# Substitutions in an antibody Fv directed at an HTH hxlR-type domain-containing protein

Target, an HTH hxlR-type domain-containing protein: MKKTKLSSTNQVNKTYLEDVCMGAYALGIIGSRWKFSIFFYLKDRPMRFSELKQSVQGITERMLALNLTEMERDKLLTRTVFAEVPVRVVYELTPIGMALTPVWDQLGNWGMQHKDIVSEDESKSM

Starting Fv: VH: QVQLVQSGAEVKKPGASVKVSCKASGYGFTDDWFHWVRQAPGQGLEWMGRIVPVGGYAKYAPRLQDRVTMTRDTSTSTVYMELSSLRSEDTAVYYCARTRTPKYDYWGQGTTVTVSS VL: DVVMTQSPLSLPVTLGQPASISCKSSQSLGDDPDYYLLNWFQQRPGQSPRRLIYWATNRDSGVPDRFSGSGSGTDFTLKISRVEAEDVGVYYCMQTLKIPYTFGQGTRLEIK

Co-folded model of the target and the binder:
Amino acid sequence: MKKTKLSSTNQVNKTYLEDVCMGAYALGIIGSRWKFSIFFYLKDRPMRFSELKQSVQGITERMLALNLTEMERDKLLTRTVFAEVPVRVVYELTPIGMALTPVWDQLGNWGMQHKDIVSEDESKSM
Amino acid sequence: QVQLVQSGAEVKKPGASVKVSCKASGYGFTDDWFHWVRQAPGQGLEWMGRIVPVGGYAKYAPRLQDRVTMTRDTSTSTVYMELSSLRSEDTAVYYCARTRTPKYDYWGQGTTVTVSS
Amino acid sequence: DVVMTQSPLSLPVTLGQPASISCKSSQSLGDDPDYYLLNWFQQRPGQSPRRLIYWATNRDSGVPDRFSGSGSGTDFTLKISRVEAEDVGVYYCMQTLKIPYTFGQGTRLEIK
């Protein structure tokens, strides 16, 4: 096992660092549950700020604006400004933002499974 | 300038498959949405589906999803639409369209697919 | 599916006269008042479609200002203030609210 142990340890460390680095990079981009909620509504159609504010339960205007600014910076969405009175701003996912769909679906599935486990433990504690 | 050039006309028998290509010029291929729309002779337009090239993620019209596959090759800036189990009612002109909503909308020249026994 | 119904299906118009095309959807295409997920396309004879109007009211770049879109909820209108010879063709509305995206049946505009 000398070759496998030494070579496997070096390969595991390198693979772990690359996986963790890219996972950490991805979490830095998408790691706000506000961004998941915003994505949840934008994946179906473009929306205005006011529509998102009303749809994303519990978000403040400040937090919505912050998350939309960050998502735009990270190229997950674009904002389109129509020069009219009052000014109209519409948000829409970019192609790379839309490509997150399977990632978010799997996170949602995992979250559901985890919530079931936690709820079962709470029932037993009662 | 931005152009979409589609593959040439095809004649197929019922039960066969057809694969239409759509080559995009200009850069930004991975920044765009691509759609496929078909038009039977003398008929209106029918949306078939869309693909985002950056991840290859496609969504299809439900009534076609069992027979249509959309793919891309980022190295050649080309999207593809493959339709299987062809029937005579699949005779149509097949268009690809490239959009970056709201900024622009470009259509290929169309590819005539004729399905006849 | 969202059903899009156009009227009229055939529209003969005298050159220089206005033209108006109606499109109705089976459900609302957005929130009042500011935008609706409704596009208008023109297909000239022997040509590919071309988008004229996006989100009910916004003219695409290079589209003449004689074309305008209006409407809300389920009722939408494309207007041509003065029809020119190059306007001959078929006009389609399309909704992008829900997959599958759906077109109206088309309105054939002809010069009489």

The target site includes a charged stretch from Asp44 to Glu51, a strand surface bearing Thr80, Phe82, Arg88, Val90 and Glu92, and a largely nonpolar helical patch from Pro95 to Pro102. Binder residues are marked HC (heavy chain) or LC (light chain), and unmarked residues belong to the target. Numbering is sequential along each chain. All structures and binding outcomes are computed rather than measured.

## 1. LC Y54L

Here LC Y54L is examined. Predicted binding is essentially unaffected. The starting Fv cannot be placed reliably on the target, so the contacts of this framework tyrosine are unknown. In the variant, the leucine only grazes Phe82. The starting Fv remains the working design.

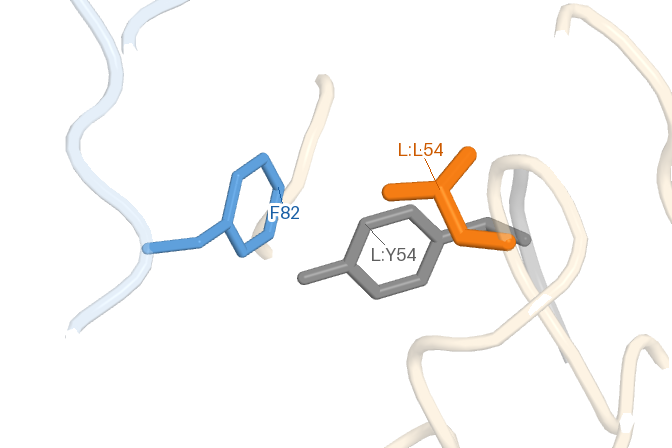
LC Y54L beside Phe82, with the old side chain in gray, the new one in orange and the target in blue. These views use one predicted model apiece and draw its polar contacts as dashes; only those that persist from model to model count as bonds in the text.

## 2. HC T101R + LC Y35N

Introduced into the binder, HC T101R + LC Y35N lowers the predicted affinity. The pair puts a long cation in CDR-H3 and removes an aromatic ring from CDR-L1. Neither this design nor its parent has a dependable pose, so contacts cannot explain the decline. The pair is not kept.

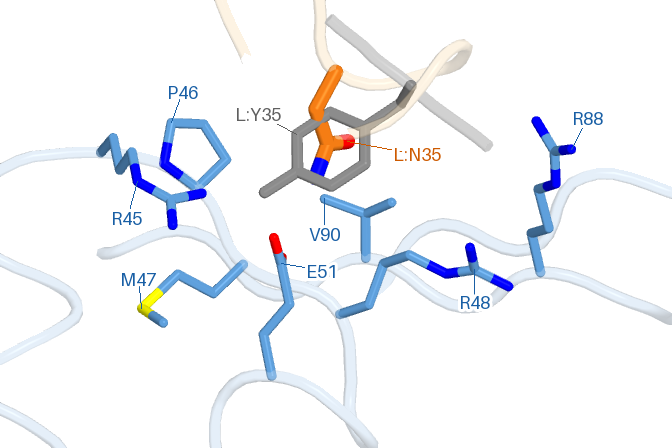
LC Y35N with target residues including Pro46, Arg48, Glu51 and Val90.

## 3. HC D31E + LC D31S + LC L97Y

Variant HC D31E + LC D31S + LC L97Y, modelled against the target, shows a gain in affinity. It adopts a defined pose, which its parent lacks. LC Ser31 in CDR-L1 hydrogen-bonds to Glu51 and packs against it, LC Tyr97 in CDR-L3 rests on Arg45, and HC Glu31 in CDR-H1 brushes Pro95.

Replacing an aspartate with a hydroxyl donor near Glu51 plausibly relieves charge repulsion, although no substitution can be credited alone. All three enter the working design.

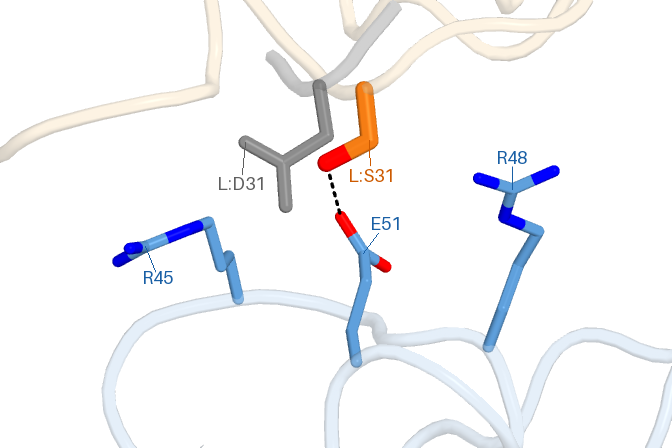
LC D31S with Arg45, Arg48 and Glu51.

## 4. HC W33Y

Once HC W33Y is made, the binder is expected to grip the target more tightly than the working design does. The CDR-H1 tryptophan lies against Pro95 and Met98. Tyrosine keeps both contacts, adds packing with Thr94 and hydrogen-bonds to the backbone of Leu93 and Thr94. A ring tipped with a hydroxyl seems well suited to this junction of nonpolar side chains and accessible backbone.

Elsewhere, LC Asp32 gains a salt bridge to Arg48, while LC Ser31 loses its packing against Glu51. The substitution is carried forward.

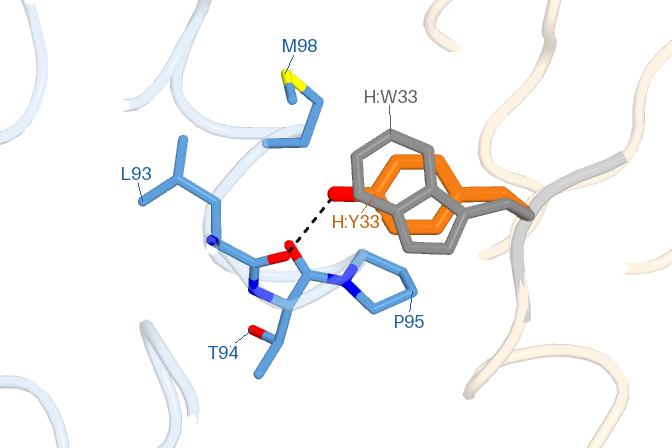
HC W33Y with Leu93, Thr94, Pro95 and Met98.

## 5. HC E31D + HC Y57K

If HC E31D + HC Y57K goes ahead, the working design is predicted to be by far the better binder. HC Tyr57 in CDR-H2 covers Met98, Thr101 and Pro102 of the target helix, whereas HC Glu31 only skims Pro95. The variant has no reliable pose. Lysine is probably a poor replacement for a ring on this uncharged surface, but the return to aspartate may also contribute. Neither is kept.

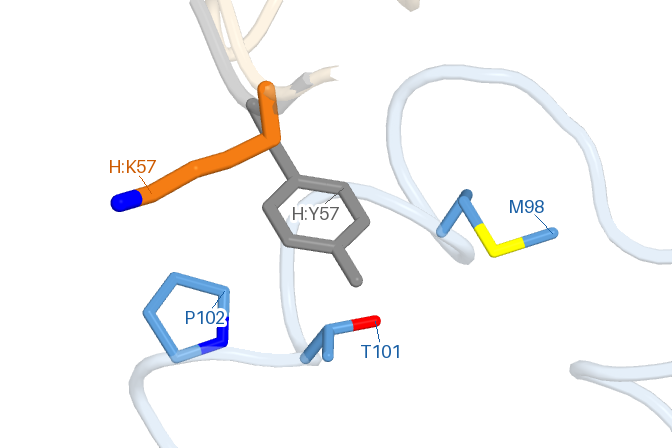
HC Y57K with target Met98, Thr101 and Pro102.

## 6. HC T101R + LC L37W

Here HC T101R + LC L37W is examined. Predicted binding is greatly diminished. In the working design, HC Thr101 sits against Glu92, and LC Leu37 in CDR-L1 meets Arg45 and Pro46. With both enlarged, the Fv no longer docks convincingly. Arginine might in principle pair with Glu92, but added bulk at either position could crowd the interface. The working design is unchanged.

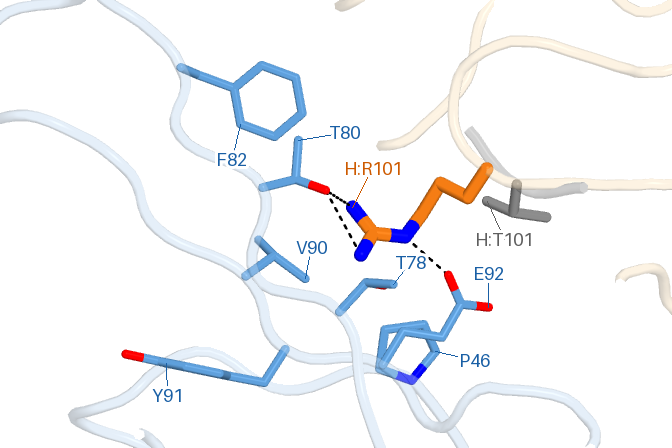
HC T101R with target residues including Thr80, Phe82, Val90 and Glu92.

## 7. HC T30F + LC Y35S + LC W55M

Introduced together, HC T30F + LC Y35S + LC W55M leaves the computed affinity roughly conserved. HC residue 30 stays at the fringe of Pro95. LC Tyr35 packs against Arg48 and Val90 and hydrogen-bonds to Glu51, while serine makes only glancing contact with Arg48, Arg88 and Val90. In CDR-L2, LC Met55 retains the tryptophan's contacts with Phe82 and Val90 but gives up Pro46.

A new hydrogen bond from HC Thr101 to Glu92 may partly offset these losses. The set is not adopted.

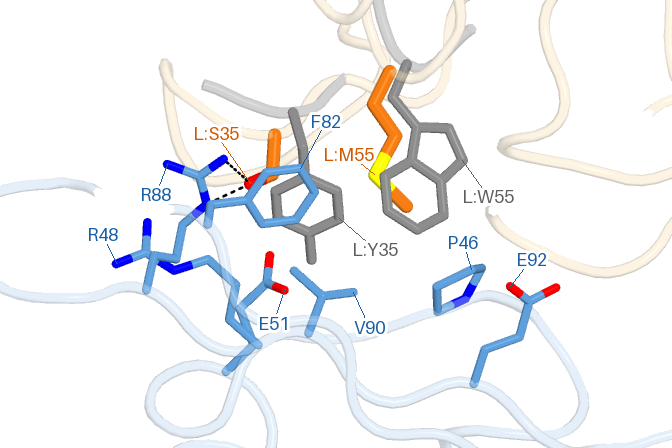
LC Y35S + LC W55M with target residues including Pro46, Arg48, Glu51, Phe82 and Val90.

## 8. HC E31G

Variant HC E31G, modelled against the target, shows a large loss in affinity. Glutamate and glycine both make only marginal contact with Pro95, so the contacts do not explain the result. Glycine may loosen CDR-H1, which also carries HC Tyr33. HC Glu31 is retained.

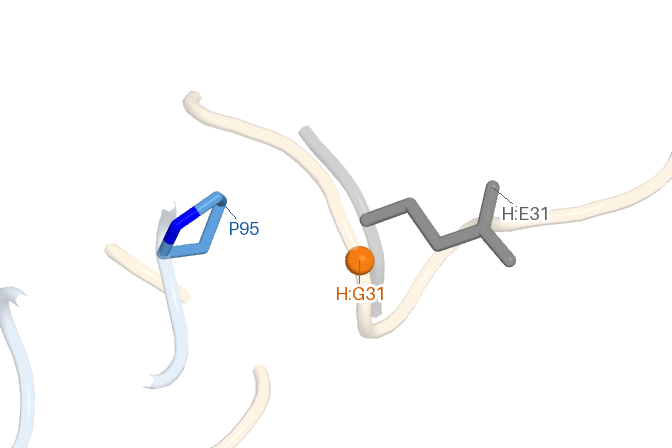
HC E31G beside Pro95.

## 9. HC D32I + HC Y57V + LC L37E

Once HC D32I + HC Y57V + LC L37E is made, the binder is expected to hold the target far more loosely than the working design does. No trustworthy pose emerges. HC Asp32 scarcely reaches Pro95 in the working design, but the other two positions supply substantial packing. Valine is probably too short to span the helix as HC Tyr57 does. Glutamate in place of LC Leu37 could pair with Arg45, yet offers less nonpolar surface to Pro46. These effects cannot be separated, and the set is dropped.

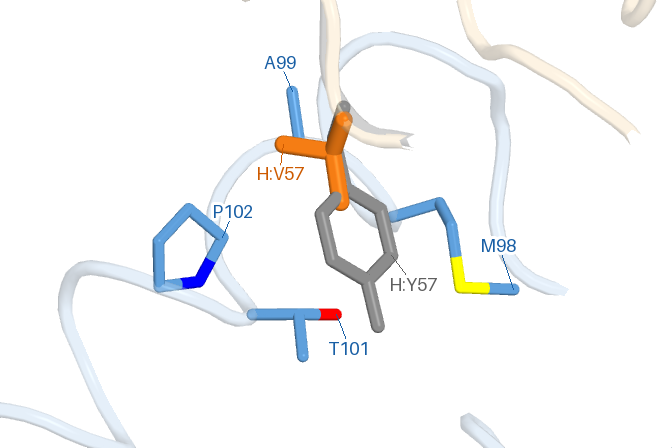
HC Y57V, laid onto the working design's pose, with target Met98, Ala99, Thr101 and Pro102.

## 10. LC D34N + LC Y35F

If LC D34N + LC Y35F goes ahead, the working design is predicted to be outperformed. LC Asp34 forms a salt bridge with Arg88 but also lies near the like charge of Glu84. Neutral asparagine exchanges both interactions for a backbone hydrogen bond with Arg88. LC Phe35 loses the tyrosine's hydrogen bond to Glu51, keeps Arg48 and Val90, and extends its packing to Pro46 and Met47. LC Ser31 also gains a backbone hydrogen bond with Glu51.

Reduced repulsion, a better-seated ring or both may account for the gain. The pair joins the working design.

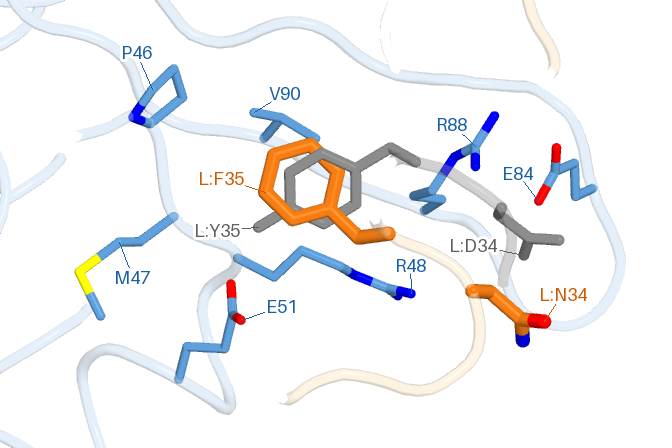
LC D34N + LC Y35F with Pro46, Met47, Arg48, Glu51, Glu84, Arg88 and Val90.

## 11. LC D32R + LC L37V

Here LC D32R + LC L37V is examined. Predicted binding falls sharply. LC Asp32 forms a salt bridge with Arg48, a hydrogen bond with Ser50 and a backbone hydrogen bond with Glu51. The variant cannot be positioned with confidence. Arginine would set a positive charge against Arg48, a likely penalty, and valine may fall short of the leucine's contacts with Arg45 and Pro46. Neither is carried forward.

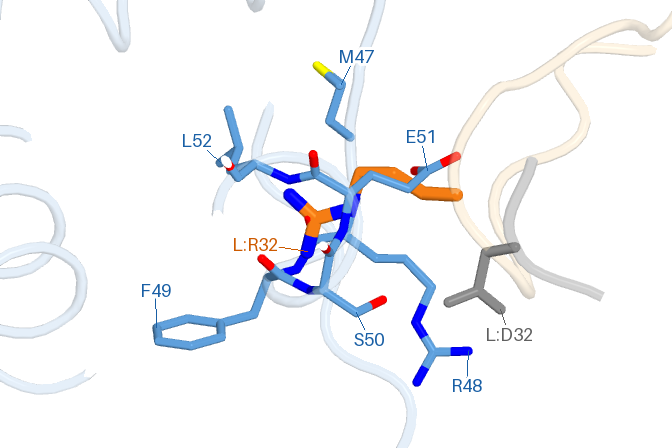
LC D32R, laid onto the working design's pose, with target residues including Arg48, Ser50 and Glu51.

## 12. HC Y33E

Introduced into the binder, HC Y33E compromises the predicted affinity. The tyrosine's hydrogen bonds to the target backbone and its packing with Thr94, Pro95 and Met98 disappear, leaving a carboxylate near Glu92. HC Val52 also loses Ala99, and LC Phe35 loses Met47. HC Arg100 picks up a hydrogen bond to the Leu93 backbone, apparently too little to compensate. The tyrosine stays.

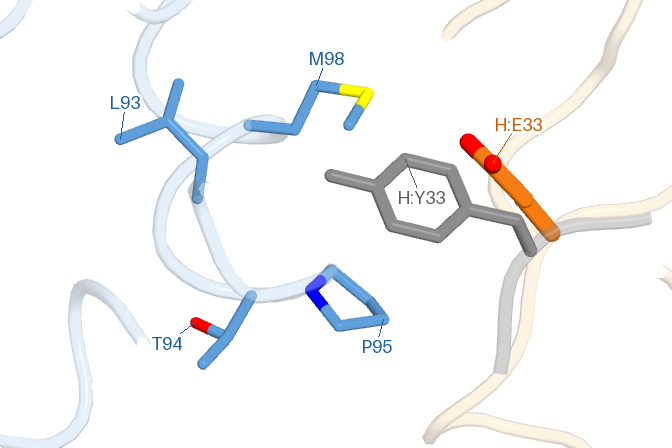
HC Y33E with Leu93, Thr94, Pro95 and Met98.

## 13. HC Y33N

Variant HC Y33N, modelled against the target, shows a severe loss in affinity. Asparagine reproduces none of the tyrosine's hydrogen bonds and merely brushes Pro95. Packing is also lost between HC Val52 and Ala99 and between HC Tyr57 and Met98. Since a neutral residue fares even worse than glutamate, the missing ring and hydroxyl probably matter more than charge. The substitution is not kept.

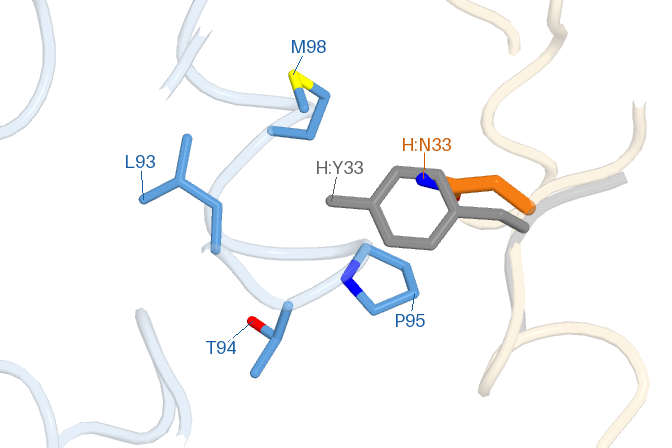
HC Y33N with Leu93, Thr94, Pro95 and Met98.

## 14. HC P102I

Once HC P102I is made, the binder is expected to grip the target about as tightly as the working design does. The CDR-H3 proline rests on Thr80, whereas isoleucine makes a backbone hydrogen bond with Glu92. LC Ser31 meanwhile loses its backbone hydrogen bond with Glu51. The changes appear to cancel, and the proline is retained.

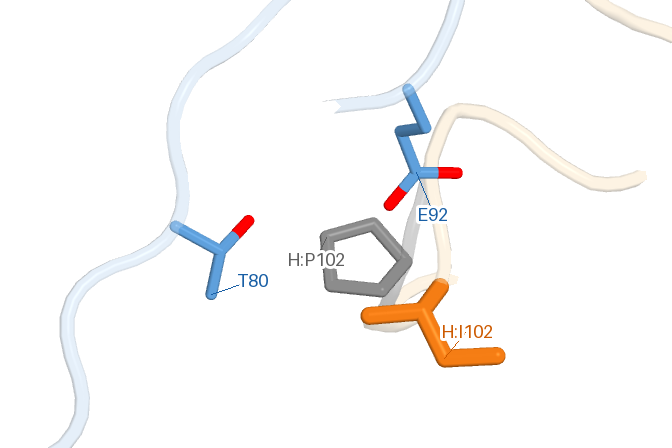
HC P102I with Thr80 and Glu92.

## The best design and what the target favors

Design 10 ranks best, with predicted binding far better than that of the starting Fv and an interface modelled with moderate confidence. It carries HC D31E + HC W33Y + LC D31S + LC D34N + LC Y35F + LC L97Y.

Final Fv: VH: QVQLVQSGAEVKKPGASVKVSCKASGYGFTEDYFHWVRQAPGQGLEWMGRIVPVGGYAKYAPRLQDRVTMTRDTSTSTVYMELSSLRSEDTAVYYCARTRTPKYDYWGQGTTVTVSS VL: DVVMTQSPLSLPVTLGQPASISCKSSQSLGSDPNFYLLNWFQQRPGQSPRRLIYWATNRDSGVPDRFSGSGSGTDFTLKISRVEAEDVGVYYCMQTYKIPYTFGQGTRLEIK

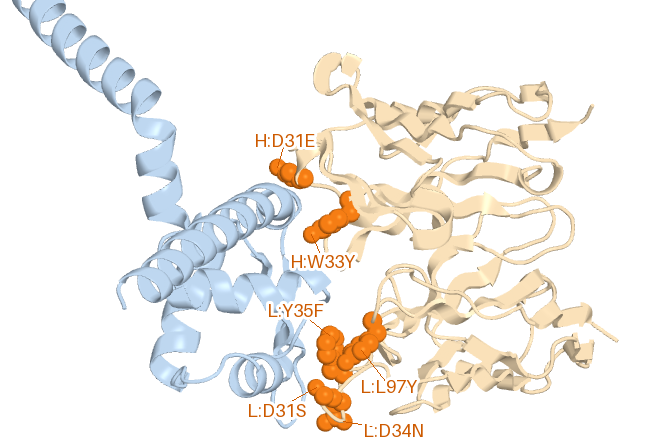
The final complex, with the target in pale blue, the binder in pale orange and side chains that differ from the start as orange spheres.

At the helical patch, the predictions most clearly favor HC Tyr33, which combines ring packing with hydrogen bonds to the target backbone and outranks tryptophan, glutamate and asparagine. HC Val52, HC Val54 and aromatic HC Tyr57 cover the adjoining nonpolar surface. HC Glu31 is strongly preferred to glycine despite its minimal contact.

Along the charged stretch, the favored arrangement has acidic LC Asp32 at Arg48, a small hydroxyl donor at LC Ser31 facing Glu51, and LC Leu37 and LC Tyr97 packed against Arg45. Toward the strands, it pairs neutral LC Asn34 with nonpolar LC Phe35, while LC Trp55 and LC Asn58 meet Phe82 and compact HC Thr101 meets Glu92.

The predictions argue against replacing HC Tyr33 with a smaller polar residue. They also disfavor removing the ring of HC Tyr57, reversing the charge of LC Asp32, changing HC Thr101 to arginine and altering the size or charge of LC Leu37, although these cautions rest on combined substitutions.